# Mutations in a nanobody designed against a bacterial transcriptional regulator

Target, a bacterial transcriptional regulator: MNGPTPRNTAAPASREDWHPADIVAALRKAGWSLRRLSVHNNQYPNSFAKALARPWPKAERLIAEAIGIPPEEIWPTRHAKRLERIARRDQRAAEGRASRPRRRSANPSPTA

Starting nanobody, numbered sequentially: EVQLVESGGGLVQAGGSLRLSCVASGIISSTHTMAWYRQPPGNERDWVATIVNDFTFYADSVKGRFTVSRDNAKNTLYLQMNSLEPEDTATYYCWDKYNRIWGQGTLVTVSS

Predicted structure:
């Protein structure tokens, strides 16, 4: 519903997450501080600083939106780990289905 | 109310250059976040570059080759694309974060 969404397919990510100092600088260049952005989103002042240290998907999206850059470009390693977990889950599900012979299957309905 | 119209796309040989323009029909300001995205054939839209308060950010795949800029007096966003590669082939879209609108896109085809 908002602007463009990132692809949900696995992307090769050899890049490191931005250094916290670079994220703070980008926010300041966009006219924000972590303190003001936190309060703007009904959080204690500077709460979003925690997202610099550890994964917090909601705060990551809000920080990225304030800068105008997709969150997977700021935190490519966090994004790659999330995609990897999804891919492993999907592979195991497919292996479970493939362990049983089937005669034939009909093509499913188009995606919604 | 505000509309964005991209232009400047076309066919170019690898190693060549193109300059894309995005003209806004309404008022924009230097504090507006604007971005370029591209959609390769058969793929989702990928972020290319963002400009906010005269600061610029680039996707790793285009850094050093592409330059985003704007002329606020002309309500125009630019993307200078140098050292083009076949992988840069895509429809390029201008995006205005404040108005949450997209342009219609301009096709860039890079032949080898």

All structures and binding effects described here are computed, and none was measured.

## Step 1: Asn53Lys

Lysine replaces the nanobody's Asn53, a CDR2 residue that hydrogen-bonds to the backbone of target Lys29. The variant is a much poorer predicted binder and is discarded. It has no reliable pose, perhaps because lysine cannot reproduce the short amide's hydrogen bond and brings positive charge near Lys29.

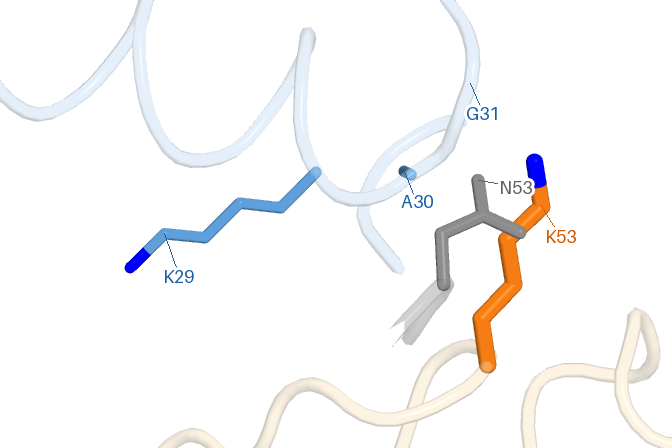
Asn53Lys beside target Lys29, Ala30 and Gly31, with the old side chain gray, the new one orange and target residues blue. These views use one predicted model apiece and draw its polar contacts as dashes; the text follows the consensus of the predictions, so the two can differ.

## Step 2: Thr50Ile, Asn53Thr and Phe57Trp

Three CDR2 residues change. Thr50 touches target Gly68 and hydrogen-bonds to its backbone, Asn53 bonds to target Lys29, and Phe57 rests against target Trp18, Ala26 and Ile69. The result is a far poorer predicted binder, with no dependable pose. Lost hydrogen bonds or tryptophan's bulk could be responsible, but their effects cannot be separated here.

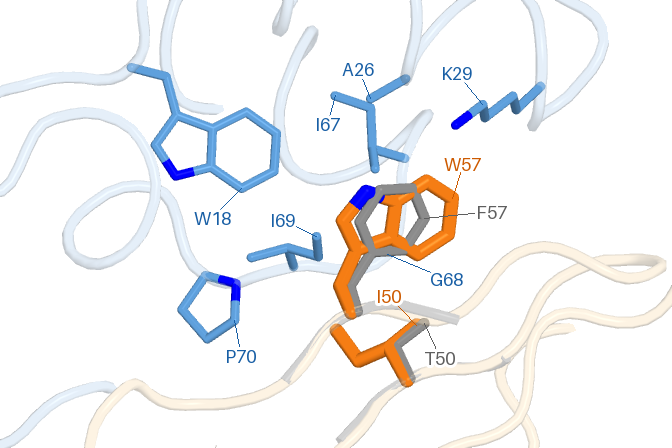
Phe57Trp and Thr50Ile, overlaid on the earlier pose, near target Trp18, Ala26, Gly68 and Ile69.

## Step 3: Thr50Asn, Trp95Thr and Lys97Met

Thr50, the partner of target Gly68, changes together with two CDR3 residues: Trp95, which has no steady target contact, and Lys97, which lies against target Glu65. This variant is also a much poorer predicted binder. Its placement is uncertain, and no single mutation can be blamed.

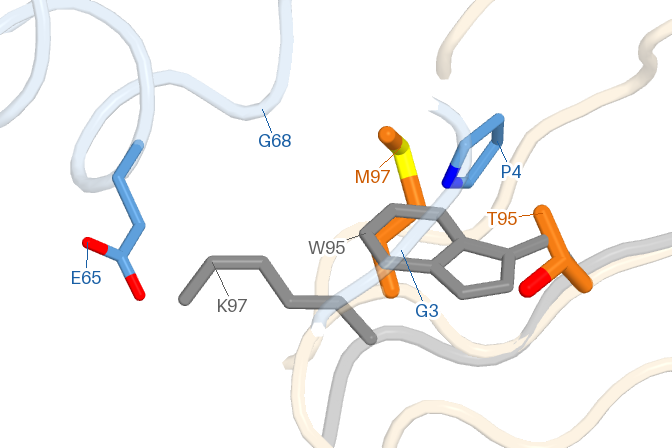
Lys97Met and Trp95Thr, overlaid on the earlier pose, near target Glu65 and Gly68.

## Step 4: His32Lys

His32 in CDR1 makes no lasting contact with the target. Lysine here gives a poorer predicted binder, so histidine stays. No reliable pose emerges, and the contacts do not explain the loss.

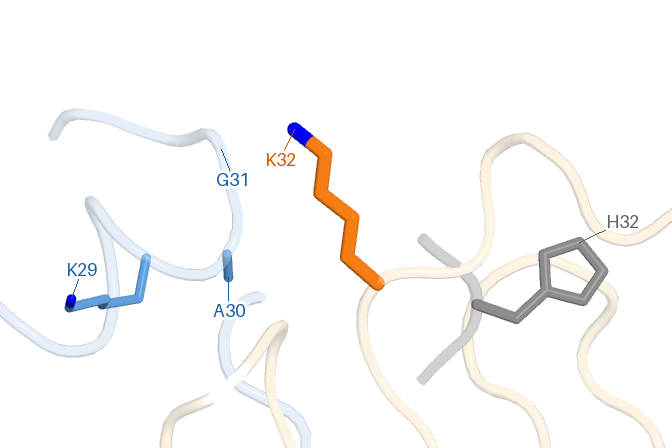
His32Lys near target Lys29, Ala30 and Gly31.

## Step 5: Thr50Ile

Thr50, hydrogen-bonded to the backbone of target Gly68, now becomes isoleucine on its own. That is enough to make a far poorer predicted binder without a settled pose. Both side chains branch at the beta carbon, but isoleucine is larger and lacks the hydroxyl, suggesting that this site needs a compact polar group.

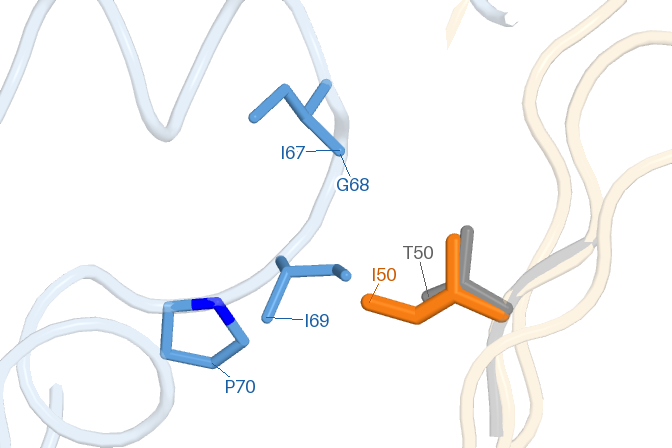
Thr50Ile, overlaid on the earlier pose, beside target Ile67 to Pro70.

## Step 6: Asn53Phe

Phenylalanine takes the place of Asn53, which bonds to the backbone of target Lys29. The variant is a much poorer predicted binder and cannot be placed with confidence. Since a neutral ring fares badly too, losing the amide is a likelier common cause than lysine's charge.

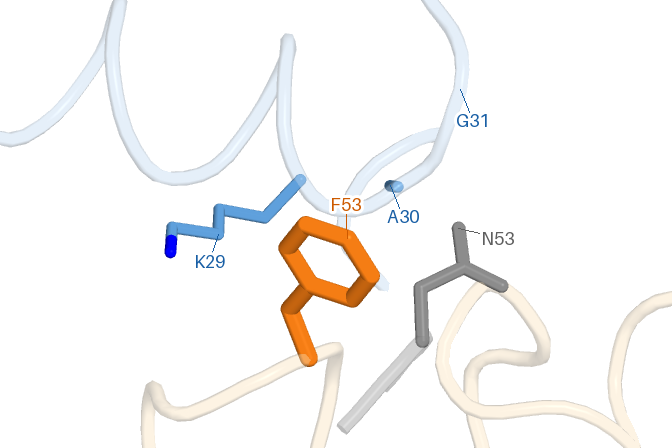
Asn53Phe beside target Lys29, Ala30 and Gly31.

## Step 7: Thr33Pro

Thr33 in CDR1 only grazes target Ile67 and Gly68. With proline here, the nanobody is a far better predicted binder and becomes the best design so far. Pro33 sits against both residues. Its ring probably supplies a snug nonpolar surface and may also stiffen CDR1.

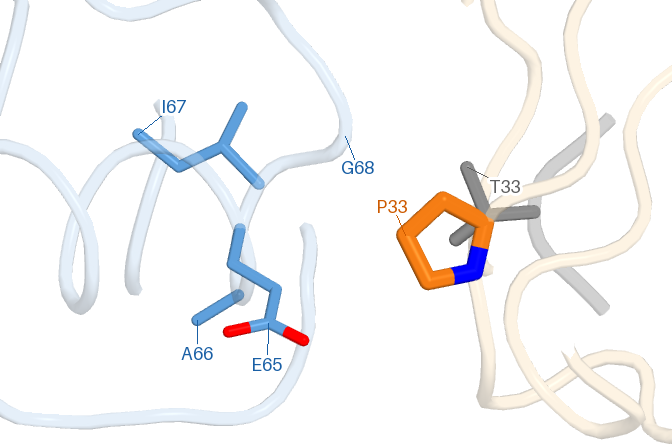
Thr33Pro beside target Glu65 to Gly68.

## Step 8: Asn53Lys

In the Pro33 design, Asn53 hydrogen-bonds to the backbone of both Lys29 and Ala30 of the target. Substituting lysine again yields a much poorer predicted binder. The pose is unreliable, suggesting that Pro33 cannot compensate for losing these bonds.

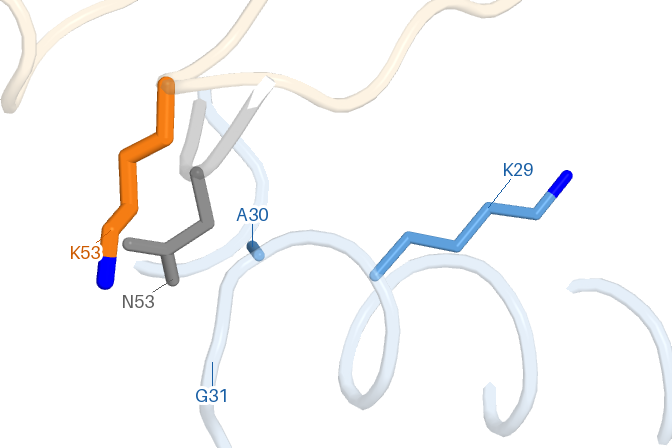
Asn53Lys near target Lys29, Ala30 and Gly31.

## Step 9: Thr31Asn

Asparagine replaces Thr31, a CDR1 residue that brushes target Ala30. The variant is a far poorer predicted binder than the best design so far, with no dependable pose. So faint a contact does not explain the loss, which might instead involve the loop's shape.

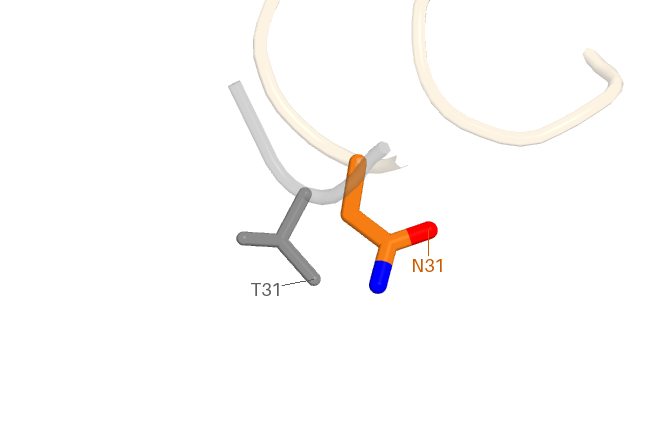
Thr31Asn, with no target residue close enough to be drawn.

## Step 10: Pro33Gln, Phe55Trp and Arg100Tyr

Pro33 touches target Ile67 and Gly68, Phe55 in CDR2 leans on target Lys29, and Arg100 in CDR3 forms a salt bridge with target Glu65. Changing all three produces a much poorer predicted binder whose position is unresolved. Losing the proline ring or the charge pair could contribute, as could the larger ring at 55.

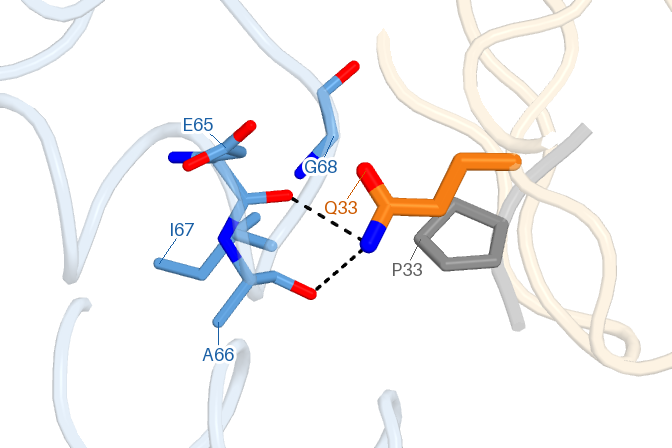
Pro33Gln beside target Glu65 to Gly68.

## Step 11: Phe57Tyr

This mutation adds a hydroxyl to Phe57, which now touches target Trp18, Ala26, Ile67 and Ile69. The variant is a poorer predicted binder and is set aside. Tyr57 keeps only Trp18 and Ile69, and the nanobody's Tyr37 loses contact with target Pro70. In this setting, the hydroxyl may shift the ring on its nonpolar patch.

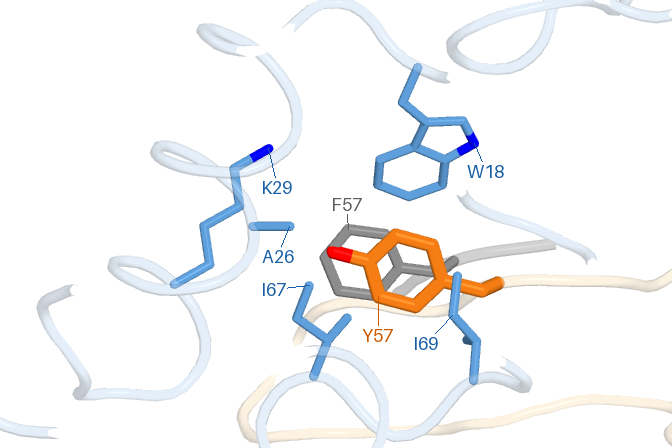
Phe57Tyr among target Trp18, Ala26, Ile67 and Ile69.

## Step 12: Thr50Asp, Asn53Tyr and Phe55Trp

These mutations replace Thr50 and Asn53, which bond to the target backbone at Gly68 and at Lys29 and Ala30 respectively, and Phe55, which touches Lys29. A far poorer predicted binder results, lacking a credible pose. This fits the earlier losses at 50 and 53 but says little about Trp55 itself.

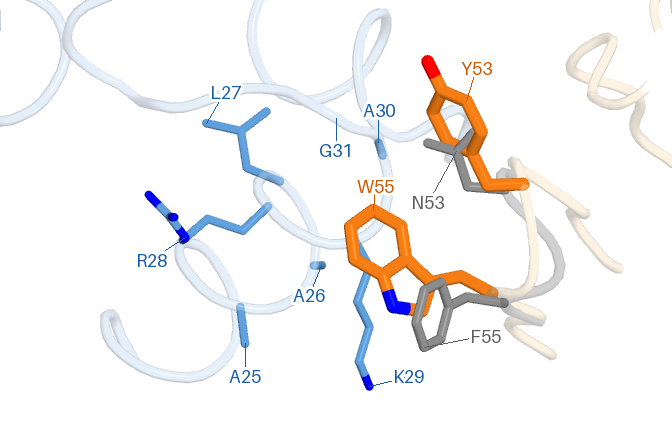
Phe55Trp and Asn53Tyr, overlaid on the earlier pose, beside target Ala25 to Gly31.

## Step 13: Pro33Gly, Phe57Tyr and Arg100Gln

Pro33 lies against target Ile67 and Gly68, Phe57 covers the target patch around Trp18, and Arg100 pairs with target Glu65. The triple mutant is a much poorer predicted binder. No reliable pose is found; a looser CDR1 and the missing salt bridge may add to the cost of Tyr57.

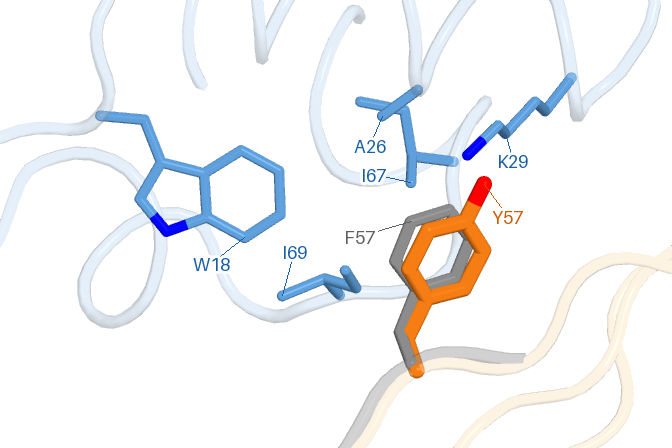
Phe57Tyr, overlaid on the earlier pose, among target Trp18, Ala26, Ile67 and Ile69.

## Step 14: Val52Asn, Phe57Tyr and Lys97Gln

Val52 in CDR2 touches target Ala30, Phe57 covers the Trp18 patch, and Lys97 both rests on target Glu65 and forms a salt bridge with it. Together the mutations give a better predicted binder, and all three are carried forward.

Asn52 retains the Ala30 contact and adds hydrogen bonds to the backbone of target Ala66 and Ile67. Gln97 stays against Glu65, trading the salt bridge for a bond to its backbone. Tyr57 touches target Trp18, Ile67 and Ile69 but not Ala26. The nanobody's Pro33 and Tyr37 lose Ile67 and Pro70, respectively. The new hydrogen bonds plausibly outweigh these losses, although neither amide is tested alone.

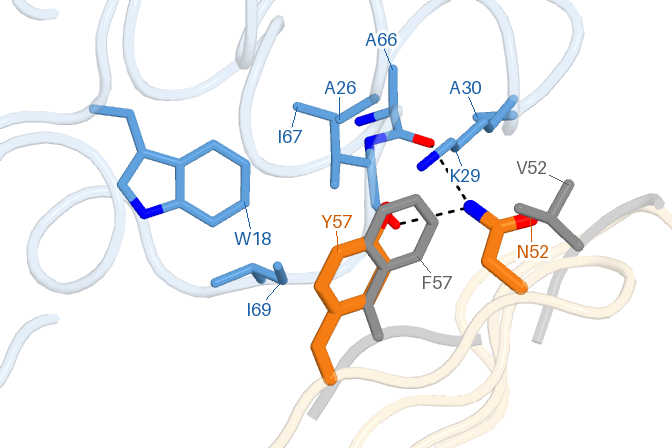
Phe57Tyr and Val52Asn near target Trp18, Ala30, Ala66, Ile67 and Ile69.

## Step 15: Asp54Gly

Asp54 in CDR2 has no steady target contact. Glycine here makes a better predicted binder, which becomes the best design so far. Gly54 has no steady contact either, so the gain may be indirect, perhaps from easing the turn between Asn53 and Phe55.

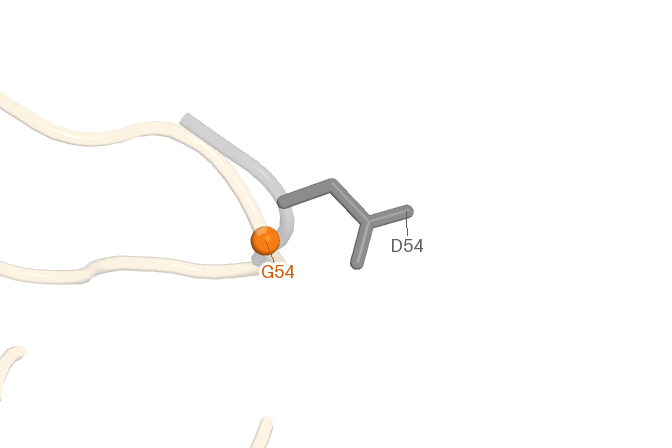
Asp54Gly, with no target residue close enough to be drawn.

## Step 16: Thr50Ile

Thr50 now touches target Ile69 as well as Gly68, keeping its bond to the Gly68 backbone. The isoleucine variant is a far poorer predicted binder and is discarded. Its pose is again uncertain, suggesting that the small hydroxyl-bearing side chain still matters.

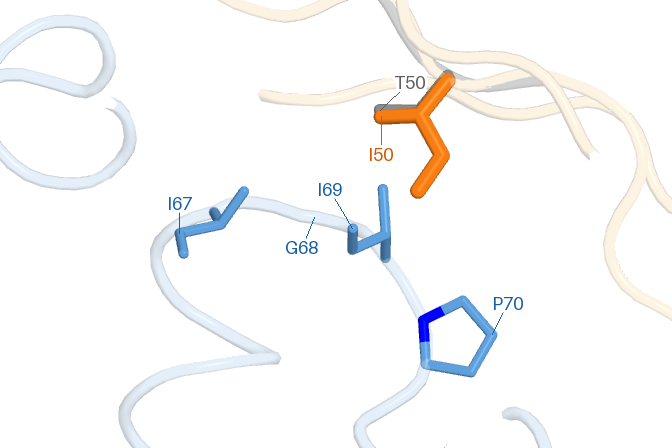
Thr50Ile, overlaid on the earlier pose, beside target Ile67 to Pro70.

## The resulting design

The best design overall carries Thr33Pro, Val52Asn, Asp54Gly, Phe57Tyr and Lys97Gln. It is a far better predicted binder than the starting nanobody, with a confidently modelled interface.

Final sequence: EVQLVESGGGLVQAGGSLRLSCVASGIISSTHPMAWYRQPPGNERDWVATINNGFTYYADSVKGRFTVSRDNAKNTLYLQMNSLEPEDTATYYCWDQYNRIWGQGTLVTVSS

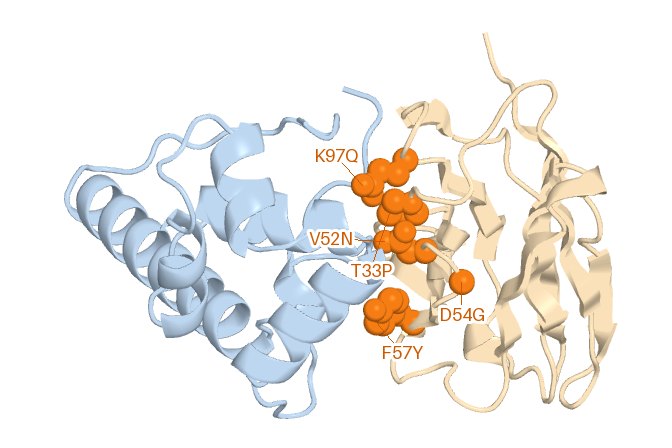
The final complex, with the target pale blue, the nanobody pale orange and the mutated side chains as orange spheres.

## What this target wants from a binder

The predictions favor compact, neutral polar side chains that bond to the target's backbone: the nanobody's Thr50 to Gly68, and Asn53 to Lys29. Asn52, bonding to Ala66 and Ile67, and Gln97, bonding to Glu65, extend this pattern, though they were favored only as part of a combination.

Rings supply much of the packing. The nanobody's Pro33 meets target Gly68, Phe55 meets Lys29, and framework Trp47 covers Ile69, Pro70 and Glu73. Tyr57 sits on target Trp18, Ile67 and Ile69, but is favored only alongside Asn52 and Gln97. The nanobody's Asp60 and Arg100 form salt bridges with target Arg15 and Glu65, respectively, though neither was varied alone. Glycine is preferred to aspartate at 54, despite making no steady contact.

The predictions argue most clearly against isoleucine at 50 and long or aromatic side chains at 53. They also disfavor Thr31Asn and His32Lys, so CDR1 positions with little target contact should not be assumed free to change.